Q: Which surface does this minibinder cover? The target is a polymerase beta nucleotidyltransferase domain-containing protein from the PVC group, possibly a single domain of it.

Target sequence: MKDIIEKIKTAICDLEKTNGNILVFALFLREGLFDKWDIIVAASWLDSKKMDDYKIISSEIQKVLNDSEFLQFSRIVILDQDDPVVSFLQNLKTIKNGSYQEFSGEVLSNQFGFTIKRAYLLRSQKIDKTSSN

Starting binder sequence: MKELLIKILEAFREILEEYESSGSAKVEEIEIDEESEDSVLVMLKVVRPGGYRAVFLFKVPKNTEAYKLLMELLKELQ

Computed backbone of the complex, before any changes:
């Protein structure tokens, strides 16, 4: 998993270079016969209703992962930036670059209404106009 | 190949369970992209009550049992 996280960090950096800052990026591990991860992402340039925006995320992830690694990812959840979950994650921990924070699933399961075994928060920041870099 | 088949089956079980528990989860959009000559990416957007969306991802090799299973299950959702 740590190797996959480092690859995902590369994808996050590339997404930000091309599109703009990411407010939230997290990986949620859910229960299953094998590990299945959800990508949770929010940015001002993402719209949860537009399939093309999910393709932007999927394309960047596929660039850094091989097929076996990509198989572990189940779905992408785009949160619109005014979603209360975005504020919740931003207040939980600030993460801007080069790091990540692991959380137990119990902390998050009540917020999301499904069982989360483990979560990694890879980006979590509040953006005020031009402070992104 | 068995892992991909299991992934497909588990994802569809999740979708069907959500229909049963909420009565209103629905497939909003399906997109099938040719990512390479040998594979497709299927993206399946599901809307839950309250407007929460998730897109399931299935990258499958063409002309495989996984591709056939996925296409059959997509018909059952439509």
């Amino acid at each position: 998993m740590k190797d996959i996280i480092e690859k995902i960090k590369t994808a996050i950096c590339d997404l930000e270079k091309t599109n703009g800052n990411i407010l939230v990026f997290a990986l949620f591990l859910r229960e299953g016969l094998f590990d299945k991860w959800d990508i949770i992402v929010a940015a001002s340039w993402l719209d949860s209703k537009k399939m093309d925006d999910y393709k932007i995320i999927s394309s960047e992830i596929q660039k850094v992962l091989n097929d076996s690694e990509f198989l572990q990812f189940s779905r992408i959840v785009i949160l619109d930036q005014d979603d209360p979950v975005v504020s919740f994650l931003q207040n939980l921990k600030t993460i801007k670059n080069g790091s990540y924070q692991e959380f137990s699933g119990e902390v998050l399961s009540n917020q999301f209404g499904f069982t989360i075994k483990r979560a990694y928060l890879l980006r979590s920041q509040k953006i005020d106009k031009t402070s992104s870099n | 190949m068995k892992e991909l088949l299991i992934k497909i089956l588990e994802a569809f079980r999740e979708i069907l369970e959500e229909y049963e528990s909420s009565g209103s989860a629905k497939v909003e959009e399906i997109e099938i992209d040719e990512e390479s000559e040998d594979s497709v990416l299927v993206m399946l957007k599901v809307v839950r009550p309250g407007g929460y969306r998730a897109v399931f991802l299935f990258k499958v090799p063409k002309n495989t049992e996984a591709y056939k299973l996925l296409m059959e299950l997509l018909k059952e959702l439509q």

A: It covers the target's strand around Arg75 and Ile76, helical residues including Met51, Tyr54, Lys55, Phe70 and Leu71, and a patch with Arg30, Leu33, Phe34 and Lys36. The binder meets these with its first helix and three strands. All structures and binding effects here are computed predictions, not experimental measurements.

Q: What does the binder mutation Phe56Leu do, in the third strand?

A: It is expected to hurt. Phe56 lies against target Arg75, whereas leucine only grazes Arg75 and Ser74, and the binder's first helix loses contacts too. A flat ring probably suits arginine's broad side chain better.

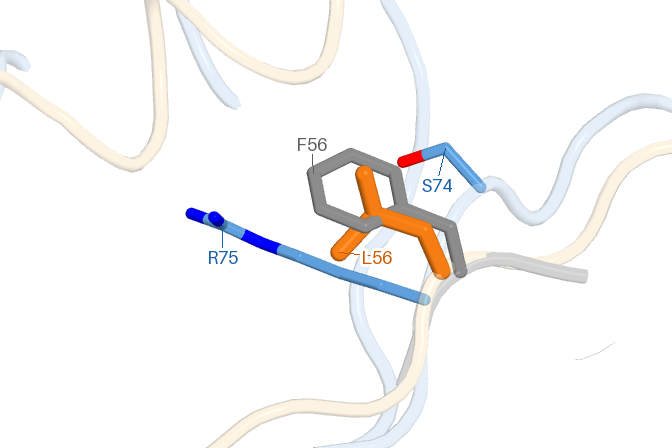
Phe56Leu beside target Ser74 and Arg75, with the old side chain gray, the new one orange and target residues blue. Each close-up shows one of several predicted models, with close polar atoms joined by dashes; some don't hold up in repeat predictions, and the text doesn't count them.

Q: What about Tyr19Asn, Ala54Gln and Leu57Ile together?

A: This variant is predicted to be advantageous and becomes the current lead. Gln54 adds a hydrogen bond to target Arg75 and reaches target Val77. Ile57 keeps the backbone bond to target Ser74 and the contact with Phe70, trading Ile76 for Phe73. Loop position 19 has no lasting contact either way. No single mutation can be credited.

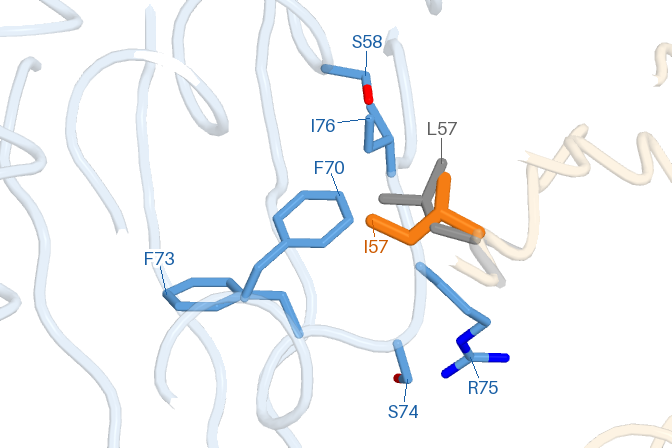
Leu57Ile among target Phe70, Phe73, Ser74 and Ile76.

Q: And Ile57Lys?

A: The model makes it far less likely to bind. Lysine hydrogen-bonds to target Ser58 and Gln62, but the backbone bond to Ser74 and the contact with Phe73 disappear, and the binder repositions. A charged side chain seems ill suited to this largely hydrophobic spot.

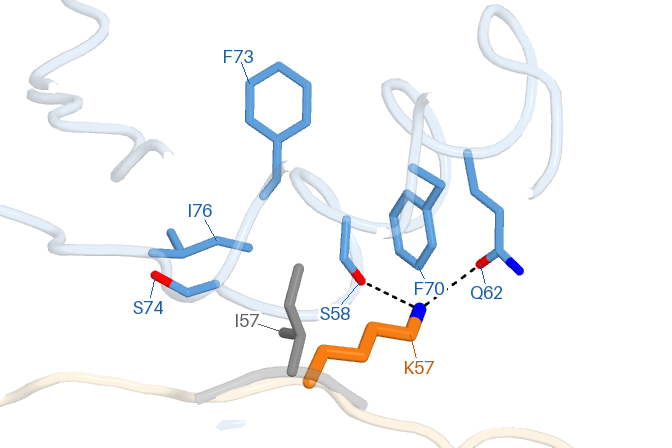
Ile57Lys near target Ser58, Gln62, Phe70 and Phe73.

Q: How does Met1Asn fare, at the binder's N-terminus?

A: It is expected to help, and the current lead now includes it. Neither residue makes a persistent contact with the target, so the interface offers no explanation.

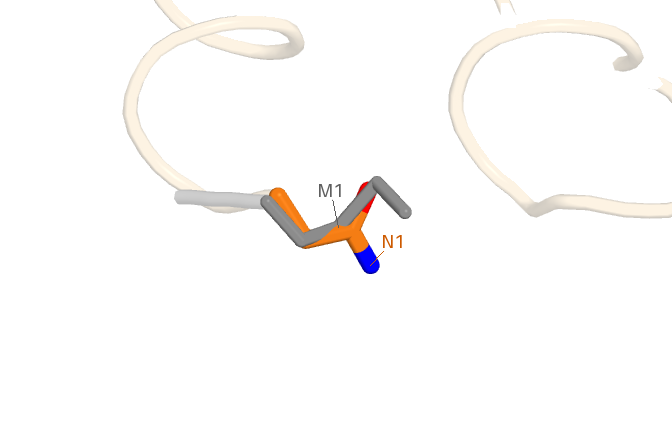
Met1Asn, with no target residue near enough to draw.

Q: What happens with Ile6Met, in the first helix?

A: It is predicted to be tolerated, with no real gain, so Ile6 stays. Isoleucine touches target Phe34, while methionine touches neighboring Leu33. Either hydrophobic side chain appears to serve on this loop.

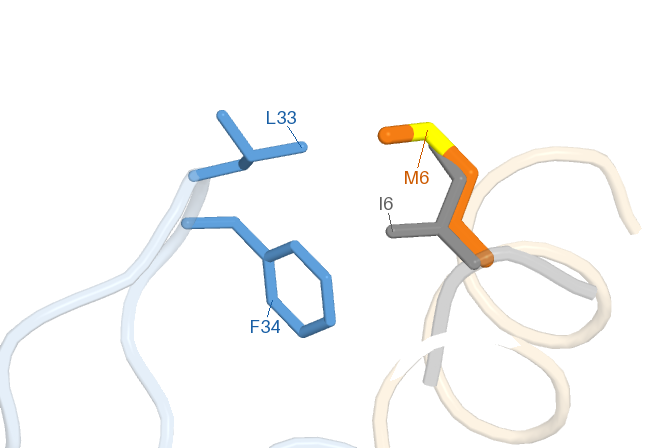
Ile6Met beside target Leu33 and Phe34.

Q: Take Lys26Glu, Arg53His and Phe56Ile as a set.

A: They are predicted to be severely damaging. Position 26 stays off the interface, His53 keeps the contact with target Lys49 and adds Ser48, and Ile56 still meets target Arg75. However, binder Leu4 and Lys7 lose their hold around target Leu71 and Phe73. Losing the ring at 56 may contribute, but the mutations are not separated.

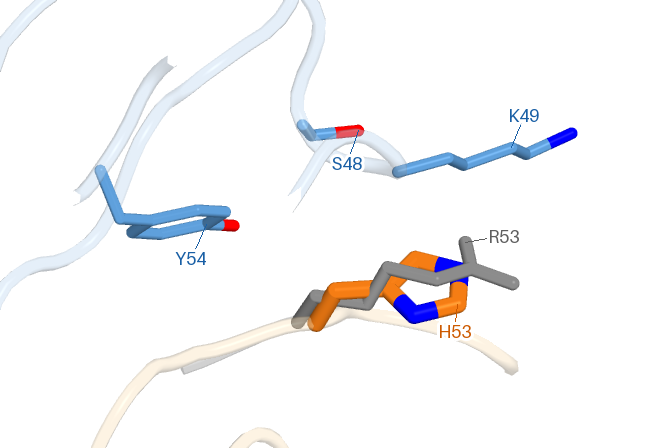
Arg53His near target Ser48, Lys49 and Tyr54.

Q: What does Asp33Ser do, in the first strand?

A: Predicted binding is essentially unchanged, and the current lead stands. Serine gives up aspartate's salt bridge to target Lys55 without replacing it, suggesting that this charge pair contributes little.

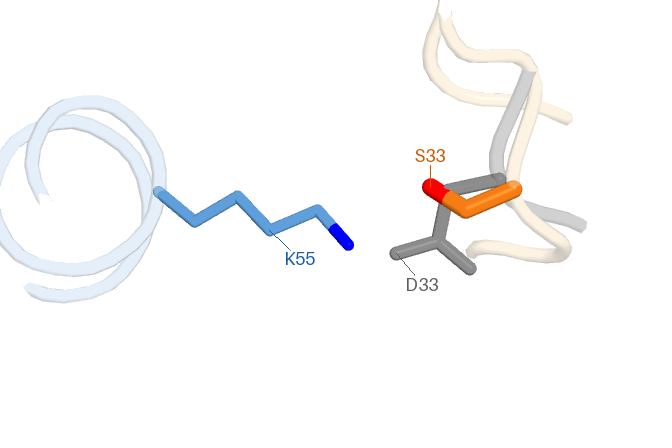
Asp33Ser beside target Lys55.

Q: How about Lys45Tyr, Arg53Ser and Gln54His?

A: Together they are expected to hurt. Tyr45 moves a hydrogen bond from the backbone of target Lys49 to that of Ser48 and rests against target Met51 and Tyr54. His54 still bonds to target Arg75, while Ser53 loses target Lys49 and only brushes its neighbors. That loss might matter, though the cause is not isolated.

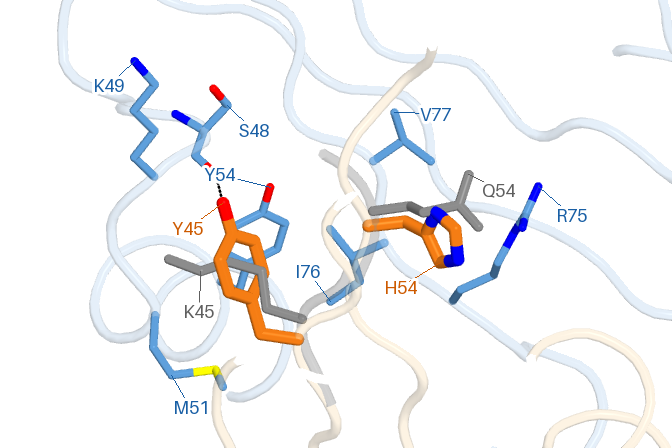
Lys45Tyr and Gln54His with target Ser48, Lys49, Met51, Tyr54 and Arg75.

Q: And Phe56Ala?

A: This variant is much less likely to bind, by the model. Alanine's methyl group scarcely reaches target Ser74 and Arg75. Together with the leucine result, this suggests that Arg75 needs a broad side chain lying against it.

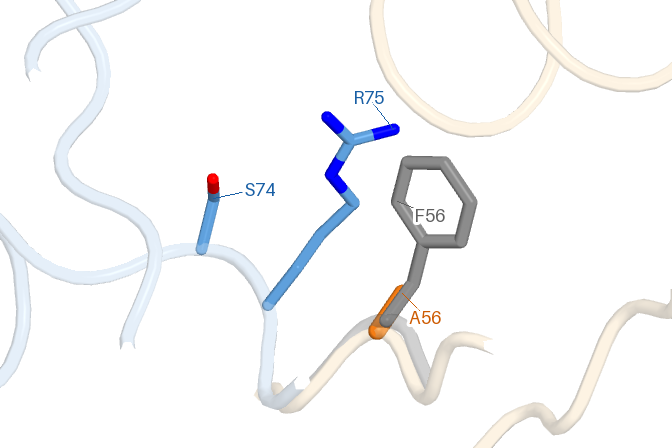
Phe56Ala beside target Ser74 and Arg75.

Q: What does Lys7Val do, in the first helix?

A: The prediction is that it is damaging. Lys7 hydrogen-bonds to the backbone of target Leu71 and Phe73. Valine touches target Lys36 and Leu71 but has no side-chain donor to make those bonds, and binder Leu4 also leaves Leu71.

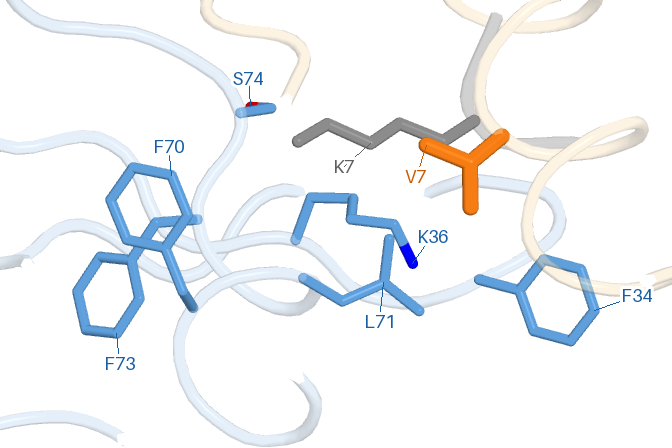
Lys7Val near target Lys36, Leu71 and Phe73.

Q: And Lys7Gln?

A: It too is expected to hurt. Glutamine settles against target Phe34 and Lys36 without making the backbone bonds, and binder Glu10 loses its salt bridge to Lys36. Polarity alone seems insufficient, so lysine's reach and charge probably matter.

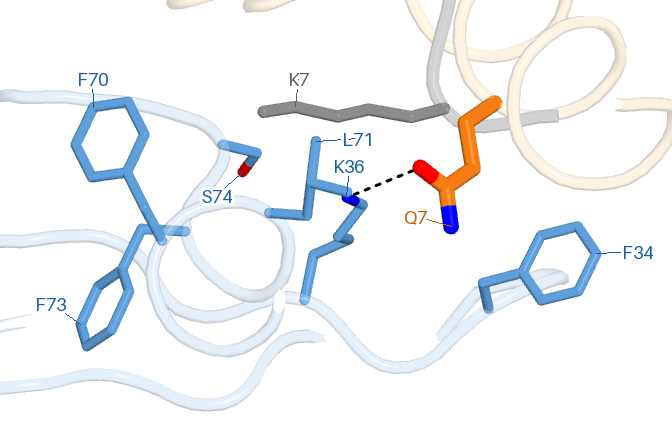
Lys7Gln near target Phe34, Lys36, Leu71 and Phe73.

Q: What follows from Glu3Lys, Glu14Asp and Phe56Ile?

A: The combination is predicted to be highly damaging. Lys3 drops glutamate's contacts with target Phe34 and Leu71, and the shorter Asp14 loses the salt bridges to target Arg30 and Lys36. Ile56 still touches target Arg75, but binder Lys7 loses its backbone bonds. Any of these could contribute.

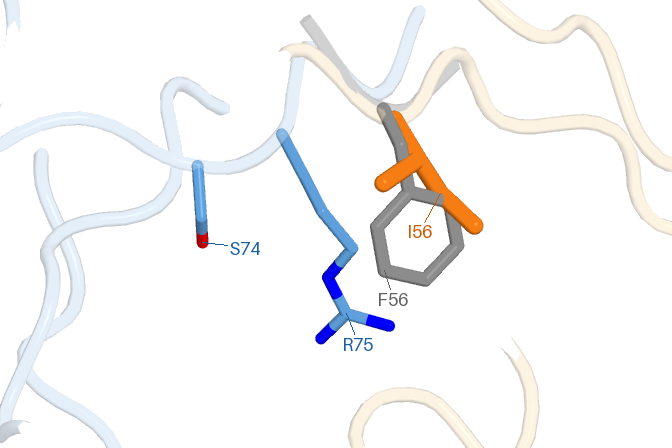
Phe56Ile beside target Ser74 and Arg75.

Q: What about Glu10Asp?

A: By the model it is tolerated, with about the same result, so Glu10 remains. Aspartate preserves the salt bridge to target Lys36 and also touches target Leu33. Either length of acid apparently works here.

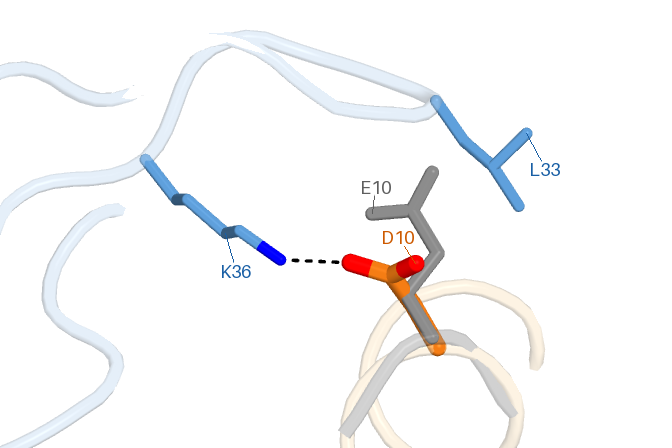
Glu10Asp beside target Leu33 and Lys36.

Q: How does Arg53Glu fare, in the third strand?

A: It makes the binder less likely to bind, by the model. Arginine lies against target Lys49, and glutamate keeps that contact while adding a salt bridge and touching target Ser48. Binder Glu35 loses a hydrogen bond to target Gln62, but so do tolerated variants, leaving the result unexplained.

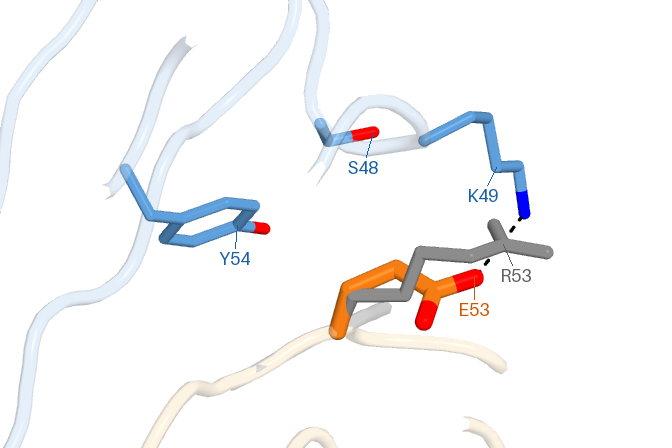
Arg53Glu near target Ser48, Lys49 and Tyr54.

Q: And Lys7Glu?

A: This mutation is predicted to be damaging. Glutamate forms a salt bridge with target Lys36, but binder Glu10 loses its own, and the bonds to target Leu71 and Phe73 vanish. Valine, glutamine and glutamate all lose those backbone bonds, which points to them as lysine's contribution.

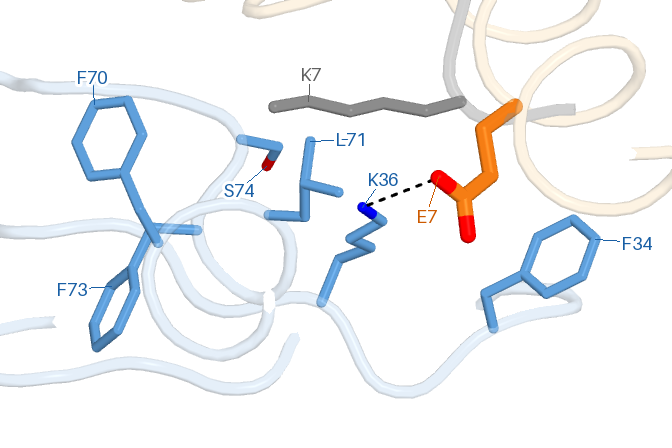
Lys7Glu near target Phe34, Lys36, Leu71 and Phe73.

Q: What does Asp33Phe do?

A: It is predicted to be advantageous and joins the current lead. The ring rests against target Lys55 in place of the salt bridge. Binder Glu35 now pairs with that lysine as binder Glu31 lets go, and binder Leu41 touches it too. Since serine makes no difference, the gain plausibly comes from covering lysine's hydrocarbon stem rather than from removing the acid.

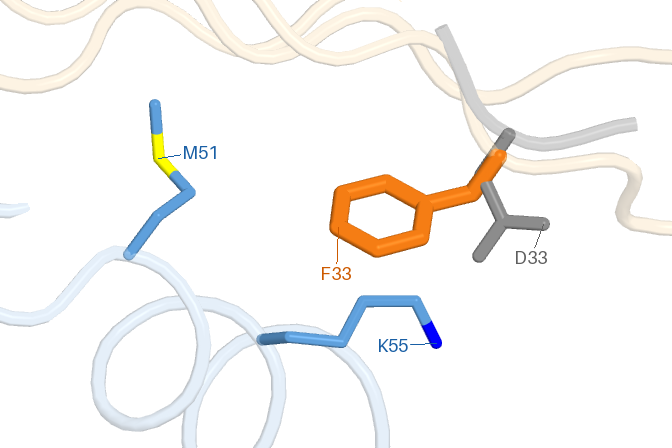
Asp33Phe beside target Met51 and Lys55.

Q: What about Arg53His, Phe56Leu and Lys59Glu?

A: They are expected to hurt badly. His53 keeps target Ser48 and Lys49 and adds a backbone hydrogen bond involving target Tyr54, while Leu56 touches target Arg75. Glu59 meets target Leu71 but loses lysine's links to Gln62, Asp67 and Phe70, and the binder sits differently. An acid near Asp67 may be unfavorable, though Phe56Leu is already predicted to hurt alone.

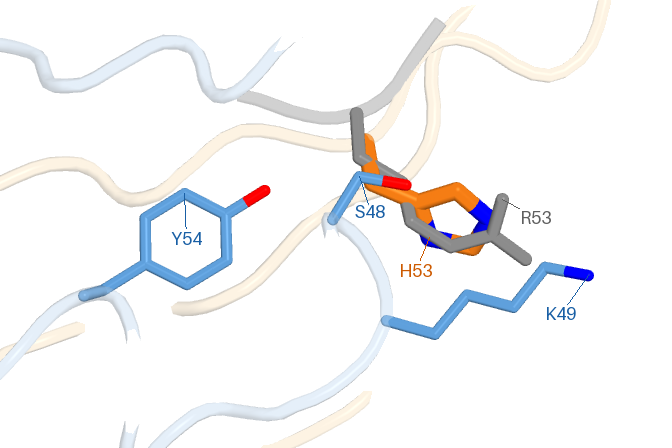
Arg53His with target Ser48, Lys49 and Tyr54.

Q: And Glu10Arg, Gln54Glu and Lys59Ser?

A: Binding becomes far less likely, by the model. Glu54 gains salt bridges to target Arg30 and Arg75 but loses a hydrogen bond to the backbone of target Phe112. Arg10 forfeits the pairing with target Lys36, Ser59 loses lysine's contacts, and the binder moves. The losses seem to outweigh the new charge pairs, though their shares are unknown.

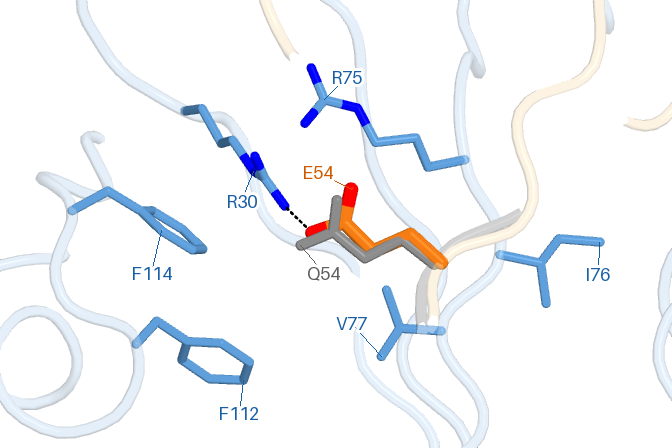
Gln54Glu among target Arg30, Arg75, Val77 and Phe112.

Q: What does Glu34Ser do, in the first strand?

A: It is predicted to be strongly damaging. Glu34 has no lasting target contact and serine only skims target Gln62, yet the binder shifts and its Glu3, Leu4 and Ile6 lose contacts. Direct interactions do not explain this, although an effect on the binder's own structure is possible.

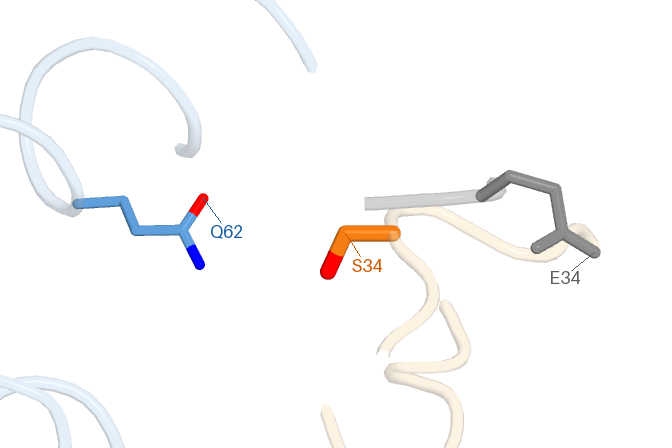
Glu34Ser near target Gln62.

Q: Which design comes out best overall?

A: The one carrying Met1Asn, Tyr19Asn, Asp33Phe, Ala54Gln and Leu57Ile. By the model it is far more likely to bind than the starting design, and its interface is predicted with confidence.

Final binder sequence: NKELLIKILEAFREILEENESSGSAKVEEIEIFEESEDSVLVMLKVVRPGGYRQVFIFKVPKNTEAYKLLMELLKELQ

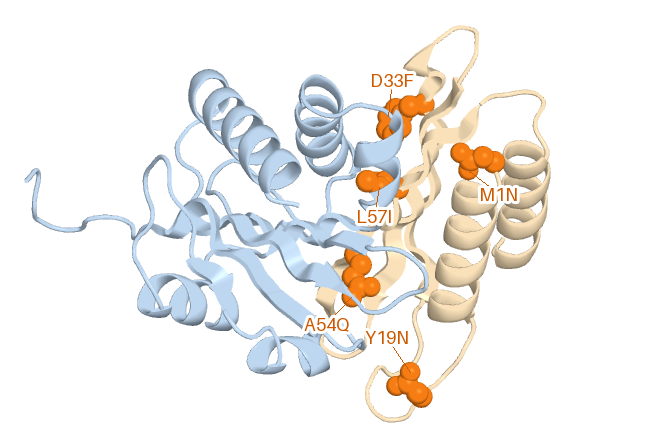
The whole final complex, with the target pale blue, the binder pale orange and side chains that differ from the start as orange spheres.

Q: So what does this target want from a binder?

A: The predictions favor a strand paired with the target's own, with binder Val55 and Ile57 bonding to the backbone of target Ile76 and Ser74. They favor a hydrophobic side chain at binder position 57 against target Phe70, and phenylalanine at both 56, against target Arg75, and 33, against target Lys55. In the helix, they favor lysine at 7 for the backbone of target Leu71 and Phe73, with room for either tested hydrophobic residue at 6 and either acid at 10.

Binder Glu14 facing target Arg30 and Lys36, Gln54 bonding to target Arg75, and Lys59 pairing with target Asp67 also look worth keeping, though that evidence comes from combined mutations. The predictions argue against shrinking binder Phe56, putting lysine at 57, replacing Lys7, or making the Arg53Glu and Glu34Ser mutations. They also caution against counting on a new salt bridge, since the variants with one at position 7, 53 or 54 are all predicted to fare worse.